Student: What surface does this minibinder cover on its target, a bacterial PqqD family protein?

The target sequence is MEVNLNPTEARVNIPGDVLFHELDGEAVLLNLQTGKYFGLDPMGTRIWQYLVEYGSPGTVYNKLLEEYDVDAERLRADLLALVDQLEAHGLIRLDPSLDNHESKA

The starting binder is NNEEEIEELEEEIEFLLILLVYNYRAYRRKKEEKGEEEEVEEVYLNGFGFFGIEGDDDDDEELSRYLKEMKELVERIAEKFRLLKELQQ

In silico complex, binder last:
């Protein structure tokens, strides 16, 4: 069965009030609804960019395994923890994988 | 039509975000120089840094100035973003 990555059933969506900017491998996320902002180091920045691009934490996990020499179980745990924190702060939203409303903008 | 105004606001927002990142990095480095590593800490992931910036005042005059500048930048970004959303309706 699936290798403990049930988030492959979720789609990542970025709320319209969340702003991101990267500079020199670090980044800032700003939640305009709350007025709070957060820093990302280089790895966190890469993970954010992958979450935006692929929309699937499972896909991001596989990409990171291909790019970095890291322990698979550790990466899985750390990635899921980061995703949980991003959601808790309103920086992403996780939706069921049955997203038939994905529209071209 | 609002295409040119939208582009200008997007560019302005991007510029302000660049300034915000610069001020954030300067603030972090100054905190580290003073041995105050606690407030801008990596809360969850060693190597996957993600941390909130809290507080809007500090006894150190230089750190307080960075916090004020970042707060002002965030307010300017929020205002321009609001205008952008009005144009995109």
């Amino acid at each position: 069965m699936e290798v403990n990555l049930n988030p492959t059933e979720a789609r990542v969506n970025i709320p319209g009030d969340v702003l991101f900017h990267e500079l020199d491998g670090e980044a800032v996320l700003l939640n305009l609804q709350t007025g709070k902002y957060f820093g990302l180091d280089p790895m966190g920045t890469r993970i954010w960019q992958y979450l935006v691009e692929y929309g699937s934490p499972g896909t991001v996990y596989n990409k990171l395994l291909e790019e970095y020499d890291v322990d698979a179980e550790r990466l899985r745990a750390d990635l899921l923890a980061l995703v949980d924190q991003l959601e808790a702060h309103g920086l992403i939203r996780l939706d069921p994988s049955l997203d038939n409303h994905e529209s071209k903008a | 039509n609002n295409e040119e105004e939208i582009e200008e606001l997007e560019e302005e927002i991007e510029f302000l975000l660049i300034l915000l990142v610069y001020n954030y990095r300067a603030y972090r480095r100054k905190k580290e120089e003073k041995g105050e590593e606690e407030e801008v800490e990596e809360v969850y992931l060693n190597g996957f840094g993600f941390f909130g910036i809290e507080g809007d005042d500090d006894d150190d005059e230089e750190l307080s100035r960075y916090l004020k500048e970042m707060k002002e930048l965030v307010e300017r970004i929020a205002e321009k973003f609001r205008l952008l959303k009005e144009l995109q309706q």

Tutor: The binder's two helices lie across the target's strands, around Leu23, Val28, Leu30 and Tyr37. A short binder strand pairs with the backbone at target Gly39, while binder Phe48 and Phe50 reach toward the target's helices. All structures and binding effects here are computed, and only experiments could confirm them.

Student: What does I77Y do, in the binder's second helix?

Tutor: It is predicted to impair binding severely. Ile77 rests against target Leu30, whereas the tyrosine design has no reliable bound arrangement. The larger, polar-tipped ring may not fit there. The starting design remains our baseline, the best so far.

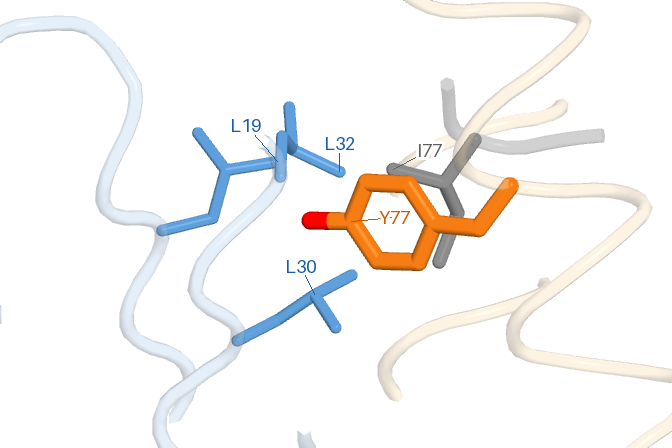
I77Y near target Leu19, Leu30 and Leu32, with the old side chain gray, the new one orange and target residues blue. Here and below, any dashes link polar atoms that lie close in one sampled model; the description keeps to bonds found in a majority of the models.

Student: And R25I, in the first helix?

Tutor: Predicted binding is improved. Arg25 forms a salt bridge with target Asp24; isoleucine instead lies against Leu23 and Glu26. Binder Val21 also gains contact with target His21, and binder Glu54 a salt bridge with target Lys36. Together these seem to outweigh the lost charge pair. This becomes the baseline.

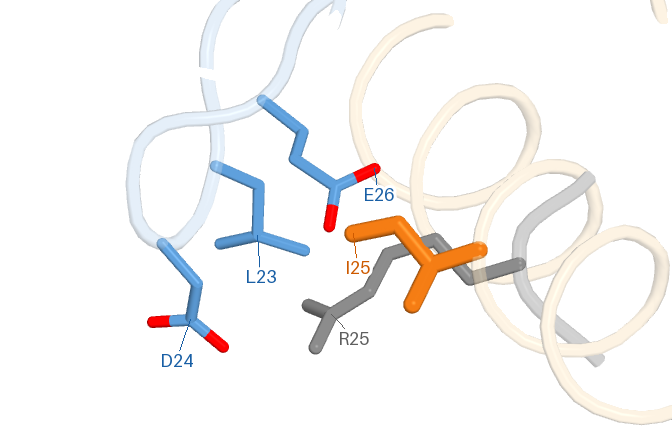
R25I beside target Leu23, Asp24 and Glu26.

Student: How about L17Q, L20K and G47Y together?

Tutor: They are expected to reduce affinity sharply. In the baseline, Leu17 meets target Leu19 and His21, Leu20 meets Val28, and Gly47 only brushes Asp41 and Met43. The new design cannot be placed with confidence. Polar replacements for the leucines plausibly spoil a hydrophobic patch, though the tyrosine could contribute too.

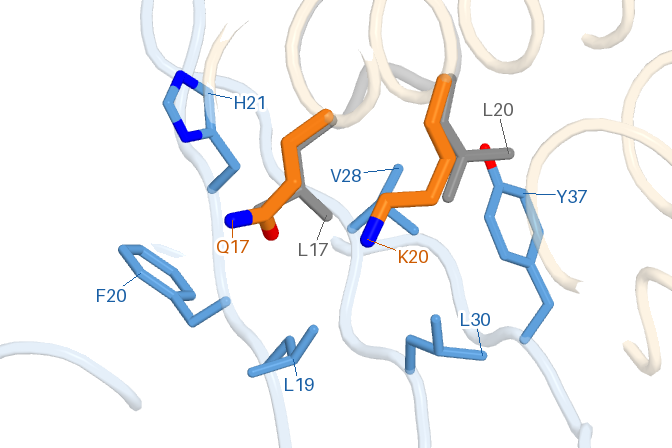
L17Q and L20K with target Leu19, His21, Val28 and Leu30.

Student: What about L45F, I53K and I77S?

Tutor: Predicted binding is reduced. Position 45 extends its reach from target Asp78 to Met43, Ile47 and Leu75. However, Lys53 loses the isoleucine's contacts with target Tyr37 and Phe38, including a backbone hydrogen bond to Tyr37, and Ser77 hardly reaches Leu30. Those losses probably outweigh the gain.

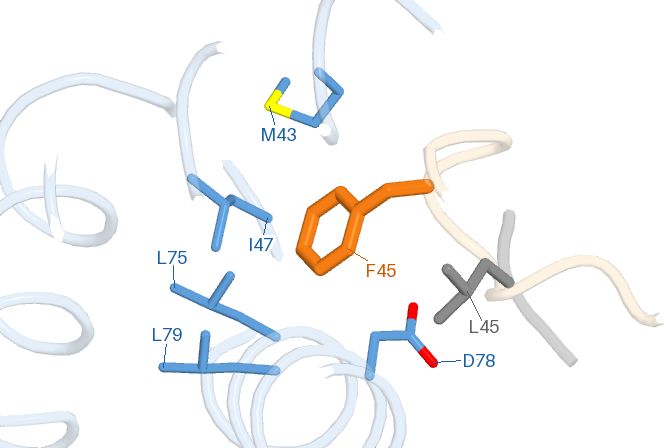
L45F near target Met43, Ile47, Leu75 and Asp78, with the old binder overlaid on the new pose.

Student: Does G55A make a difference?

Tutor: Predicted binding is essentially unchanged. Neither residue at this loop position makes lasting contact with the target, so the added methyl has little to act on. The baseline keeps its glycine.

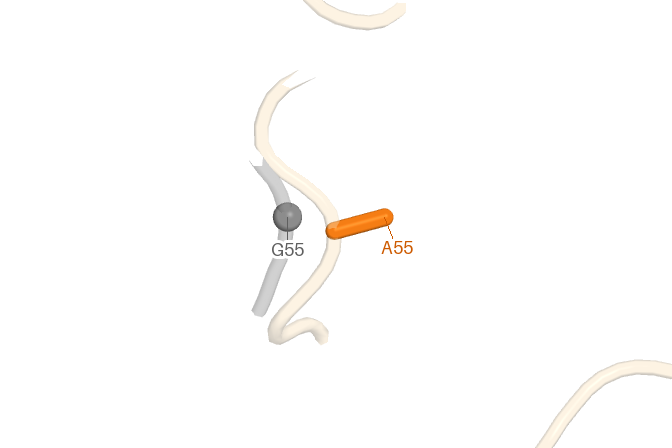
G55A, with no target residue close enough to draw.

Student: What happens with Y24D?

Tutor: It is predicted to impair binding. Tyr24, in the first helix, covers target Val28 and Gly39. Aspartate still touches Val28 and hydrogen-bonds to Tyr37, but leaves Gly39, and binder Gly49 and Ile53 each lose a backbone hydrogen bond to the target. A short, charged group seems a poor substitute for the ring.

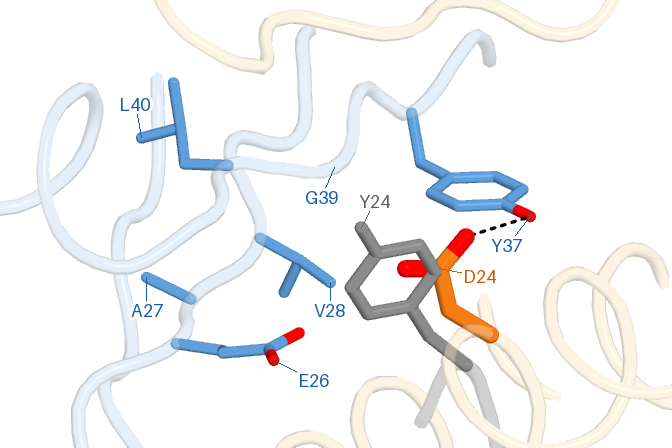
Y24D among target Val28, Tyr37 and Gly39.

Student: And the combination L17M, L20F and F81L?

Tutor: Predicted binding is greatly reduced. Met17 adds target Leu30 to its neighbors and Phe20 adds Tyr37, while Leu81, in the second helix, keeps Leu32 but loses Leu19. Binder Val74 also parts from target Tyr37. These modest shifts don't explain so large a drop, but staying hydrophobic is evidently no guarantee of fit.

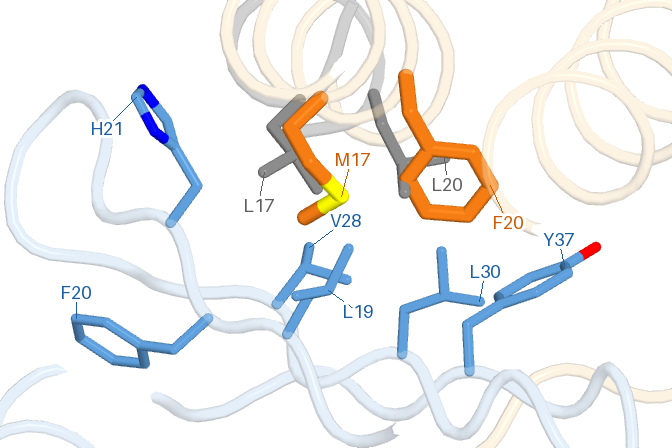
L17M and L20F near target Leu19, His21, Val28, Leu30 and Tyr37.

Student: How do Y22K, L45E and F81W fare?

Tutor: This design is expected to enhance affinity. Lys22 touches target Leu23 as the tyrosine does, and Glu45 gives up contact with Asp78. Trp81 meets the same Leu19 and Leu32 as phenylalanine. Its broader ring may cover them better, but no mutation is isolated here. All three enter the baseline.

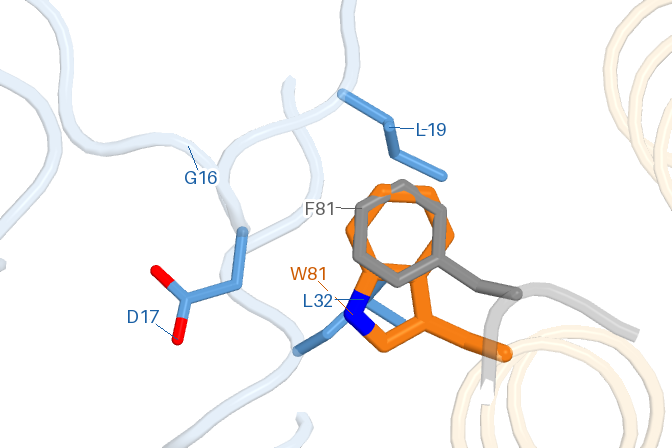
F81W beside target Asp17, Leu19 and Leu32.

Student: What follows from I25K, G52D and G55A?

Tutor: They are predicted to improve binding. Lys25 keeps contact with target Glu26, restores the salt bridge to Asp24 and hydrogen-bonds to the Leu23 backbone. Asp52 settles against target Phe38, which glycine only grazes, while Ala55 stays clear. Binder Tyr24 gains a hydrogen bond to the target's Leu40 backbone, although backbone hydrogen bonds with Tyr37 disappear.

Lysine plausibly combines a nonpolar stem with a charge suited to this acidic spot, but the credit belongs to the set, which becomes the baseline.

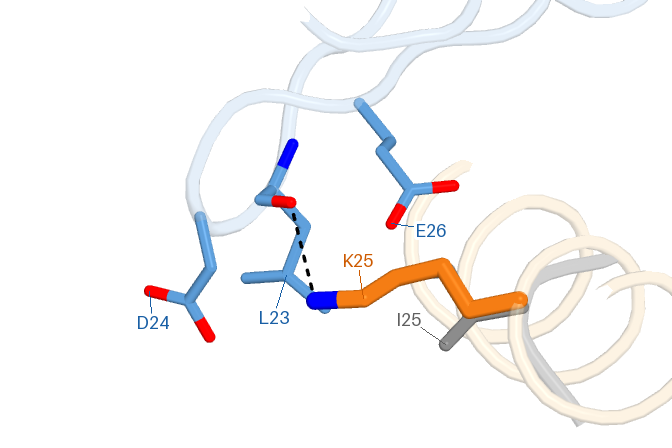
I25K with target Leu23, Asp24 and Glu26.

Student: What about Y24F, N46P and F50D?

Tutor: The set is expected to reduce affinity. Phe50, on the binder's strand, fills a pocket lined by target Phe38, Leu40, Leu82, Gln85, Leu86, His89 and Leu91, which aspartate largely vacates. Phe24 lacks the hydroxyl for bonding to target Leu40, and Pro46, like asparagine, only skims the surface. Both the emptied pocket and the missing bond could matter.

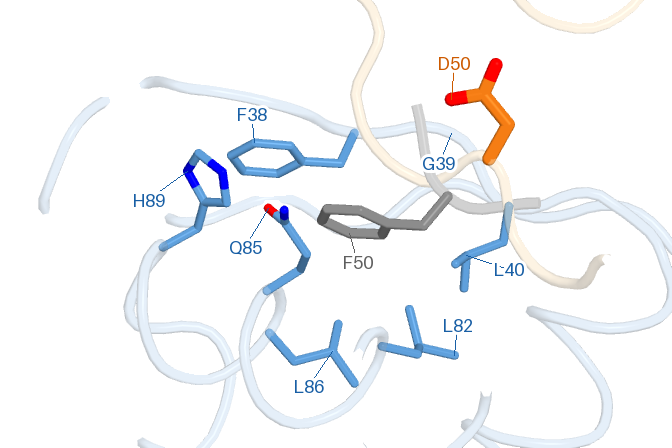
F50D with target Phe38, Leu40, Leu82, Leu86 and His89.

Student: What does G49V do alone?

Tutor: Predicted binding is reduced. Gly49, in the loop before the strand, hydrogen-bonds through its backbone to target Asp41. Valine touches Asp41 without those bonds, and binder Phe50 loses target Leu40. A branched side chain may hinder the backbone shape this contact needs.

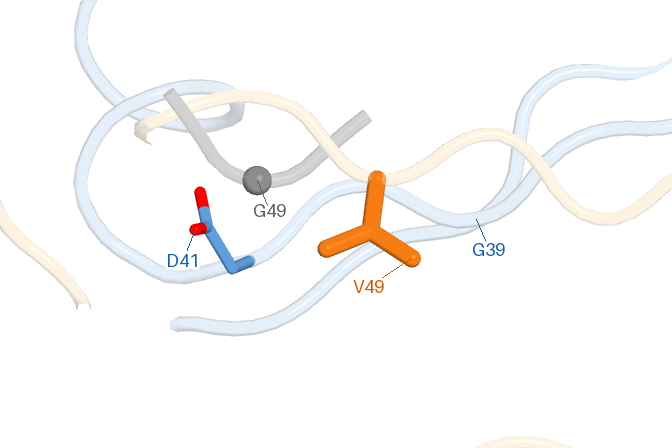
G49V near target Gly39 and Asp41.

Student: And K25Y, F50N and W81V?

Tutor: Together they are predicted to impair binding, and the binder shifts on the target. Tyr25 trades the Asp24 salt bridge for hydrogen bonds to the target backbone at Ala27 and Leu40. Asn50 leaves the pocket mostly empty. Val81 keeps target Leu32 but loses Leu19 and the tryptophan's hydrogen bond to Asp17. Shrinking both aromatic residues probably costs hydrophobic burial.

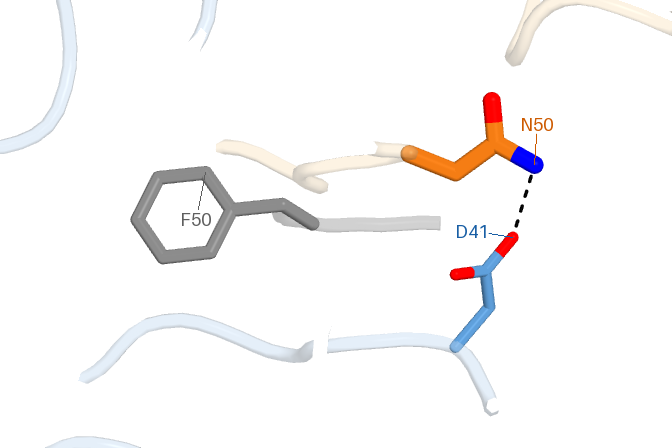
F50N near target Asp41, with the old binder overlaid on the new pose.

Student: How about N46Y, D52L and K85S?

Tutor: Predicted binding stays about the same. Unlike asparagine, Tyr46 reaches target Phe38, Gln85 and His89, hydrogen-bonding to the last. Leu52 adds target Lys36, and position 85 stays out of contact. Meanwhile, binder Leu17 and Leu20 lose target Leu30, and binder Tyr24 loses its hydrogen bond. Gains and losses may cancel, and the baseline stands.

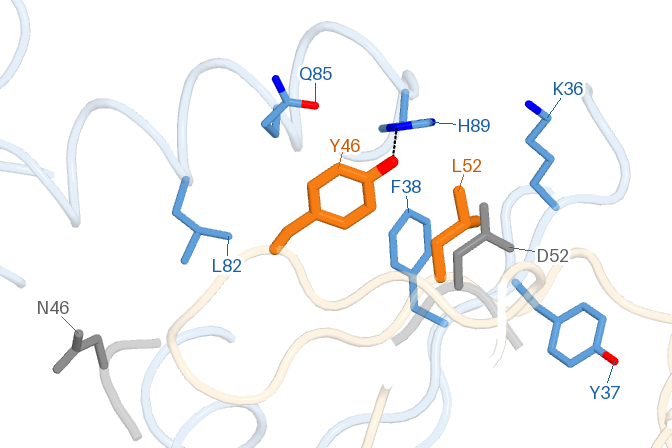
N46Y and D52L near target Lys36, Phe38, Gln85 and His89, with the old binder overlaid on the new pose.

Student: What is the effect of G47K?

Tutor: Predicted binding is effectively unchanged. Like glycine, lysine only grazes target Asp78, and no salt bridge appears. An opposite charge nearby need not produce a useful pair, so Gly47 stays.

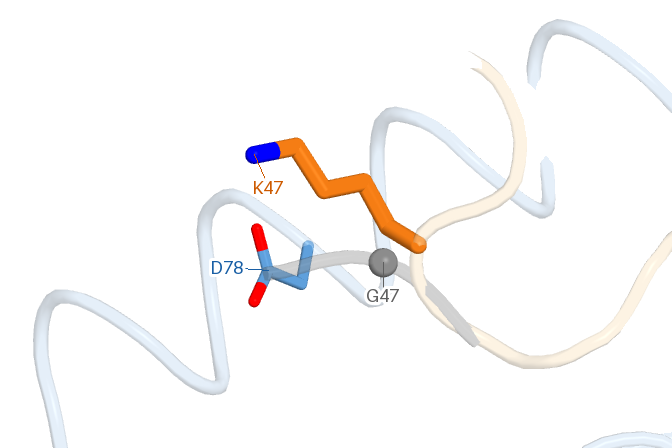
G47K beside target Asp78.

Student: What about K22I, F50Y and K71V?

Tutor: This combination is expected to reduce affinity. Tyr50 keeps target Phe38 and His89, hydrogen-bonding to the histidine, but loses the pocket's leucines. Ile22 loosens contact with target Leu23, and Val71 drops a faint contact with Tyr37. The hydroxyl may keep the ring out of the hydrophobic interior, though the other mutations cloud that inference.

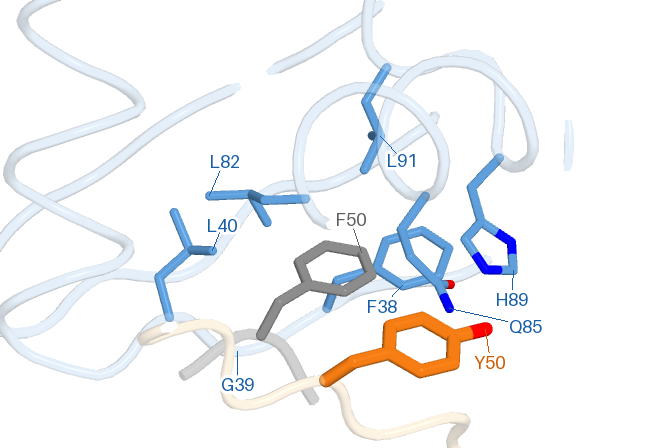
F50Y with target Phe38, Leu40, Leu82 and His89.

Student: And F50D by itself?

Tutor: It is predicted to impair binding. Aspartate makes a backbone hydrogen bond with target Gly39 but gives up the pocket, while binder Leu17 and Leu20 lose target Leu30. This isolates position 50: in the baseline, the nonpolar ring appears to earn its place.

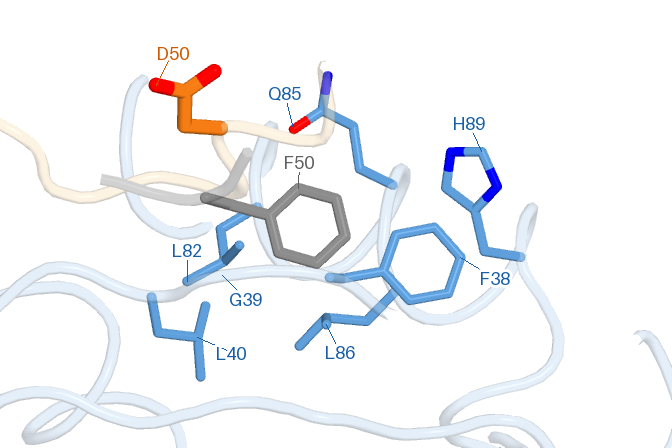
F50D with target Phe38, Gly39, Leu40 and Leu82.

Student: How do I53E, E54Q and R82K compare with the baseline?

Tutor: Predicted binding is reduced. Ile53 spans target Tyr37, Phe38 and Gly39, whereas glutamate retains only Tyr37. Position 54 moves from target Tyr37 to Lys36, and position 82 has no lasting contact either way. The first helix also loses contacts. As with the lysine earlier, a charge at 53 may suit this strand poorly, though neither substitution appears alone.

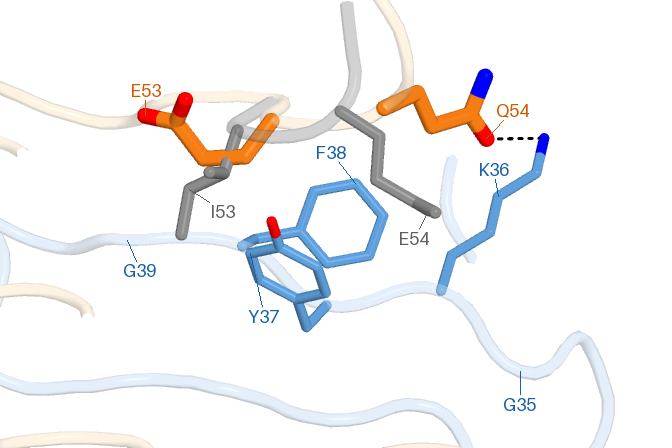
I53E and E54Q along target Lys36, Tyr37, Phe38 and Gly39.

Student: What happens with K25I, G49T and F50D?

Tutor: Predicted binding is roughly unchanged. Ile25 keeps only target Glu26, and Asp50 only Phe38. The loop rearranges: Thr49 bonds to the backbone of target Gly39 instead of Asp41, binder Gly47 takes over at Asp41, and binder Phe48 moves from target Met43 and Ile47 to Phe38. This may compensate for the missing ring, so the cost of F50D seems to depend on context. The baseline is retained.

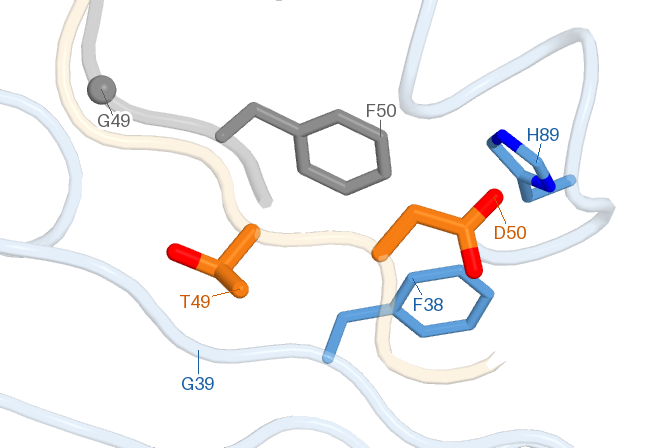
F50D and G49T near target Phe38, Gly39 and His89, with the old binder overlaid on the new pose.

Student: And Y24Q?

Tutor: It is expected to reduce affinity. Glutamine keeps target Val28 and Gly39 but loses Ala27 and Leu40, including the hydrogen bond. Binder Lys25 also loses its bond to target Leu23. Since uncharged glutamine falls short as aspartate does, the ring's size and reach probably matter.

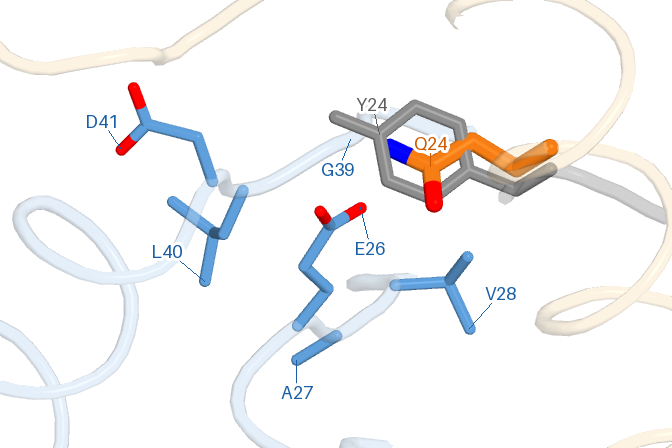
Y24Q among target Ala27, Val28, Gly39 and Leu40.

Student: Which design is best overall?

Tutor: The baseline established by I25K, G52D and G55A. Relative to the start, it carries Y22K, R25K, L45E, G52D, G55A and F81W. Its predicted binding is greatly improved, and its interface is modelled with confidence.

Its sequence is NNEEEIEELEEEIEFLLILLVKNYKAYRRKKEEKGEEEEVEEVYENGFGFFDIEADDDDDEELSRYLKEMKELVERIAEKWRLLKELQQ

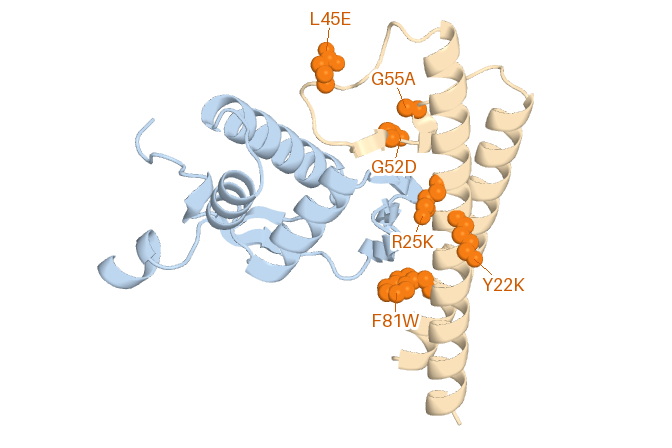
The final complex, with the target pale blue, the binder pale orange and side chains that differ from the start as orange spheres.

Student: So what does this target want from a binder?

Tutor: The predictions favor hydrophobic coverage of its strands by binder Leu17, Leu20, Ile53 and Ile77, with a large aromatic such as Trp81 over target Leu19 and Leu32. Apart from Ile77, that evidence comes from combined mutations. Binder Phe48 and Phe50 supply nonpolar rings against the target's helices, and Gly49 and Phe51 provide backbone pairing. Binder Tyr24 offers both a ring and a hydrogen bond, while Lys25 suits the acidic edge at target Asp24.

They disfavor smaller polar residues at binder position 24, valine at 49, tyrosine at 77, probably charges at 53, and polar replacements for Phe50 unless the loop compensates. Positions 47 and 55 tolerate the substitutions seen here, with no predicted gain from either alone.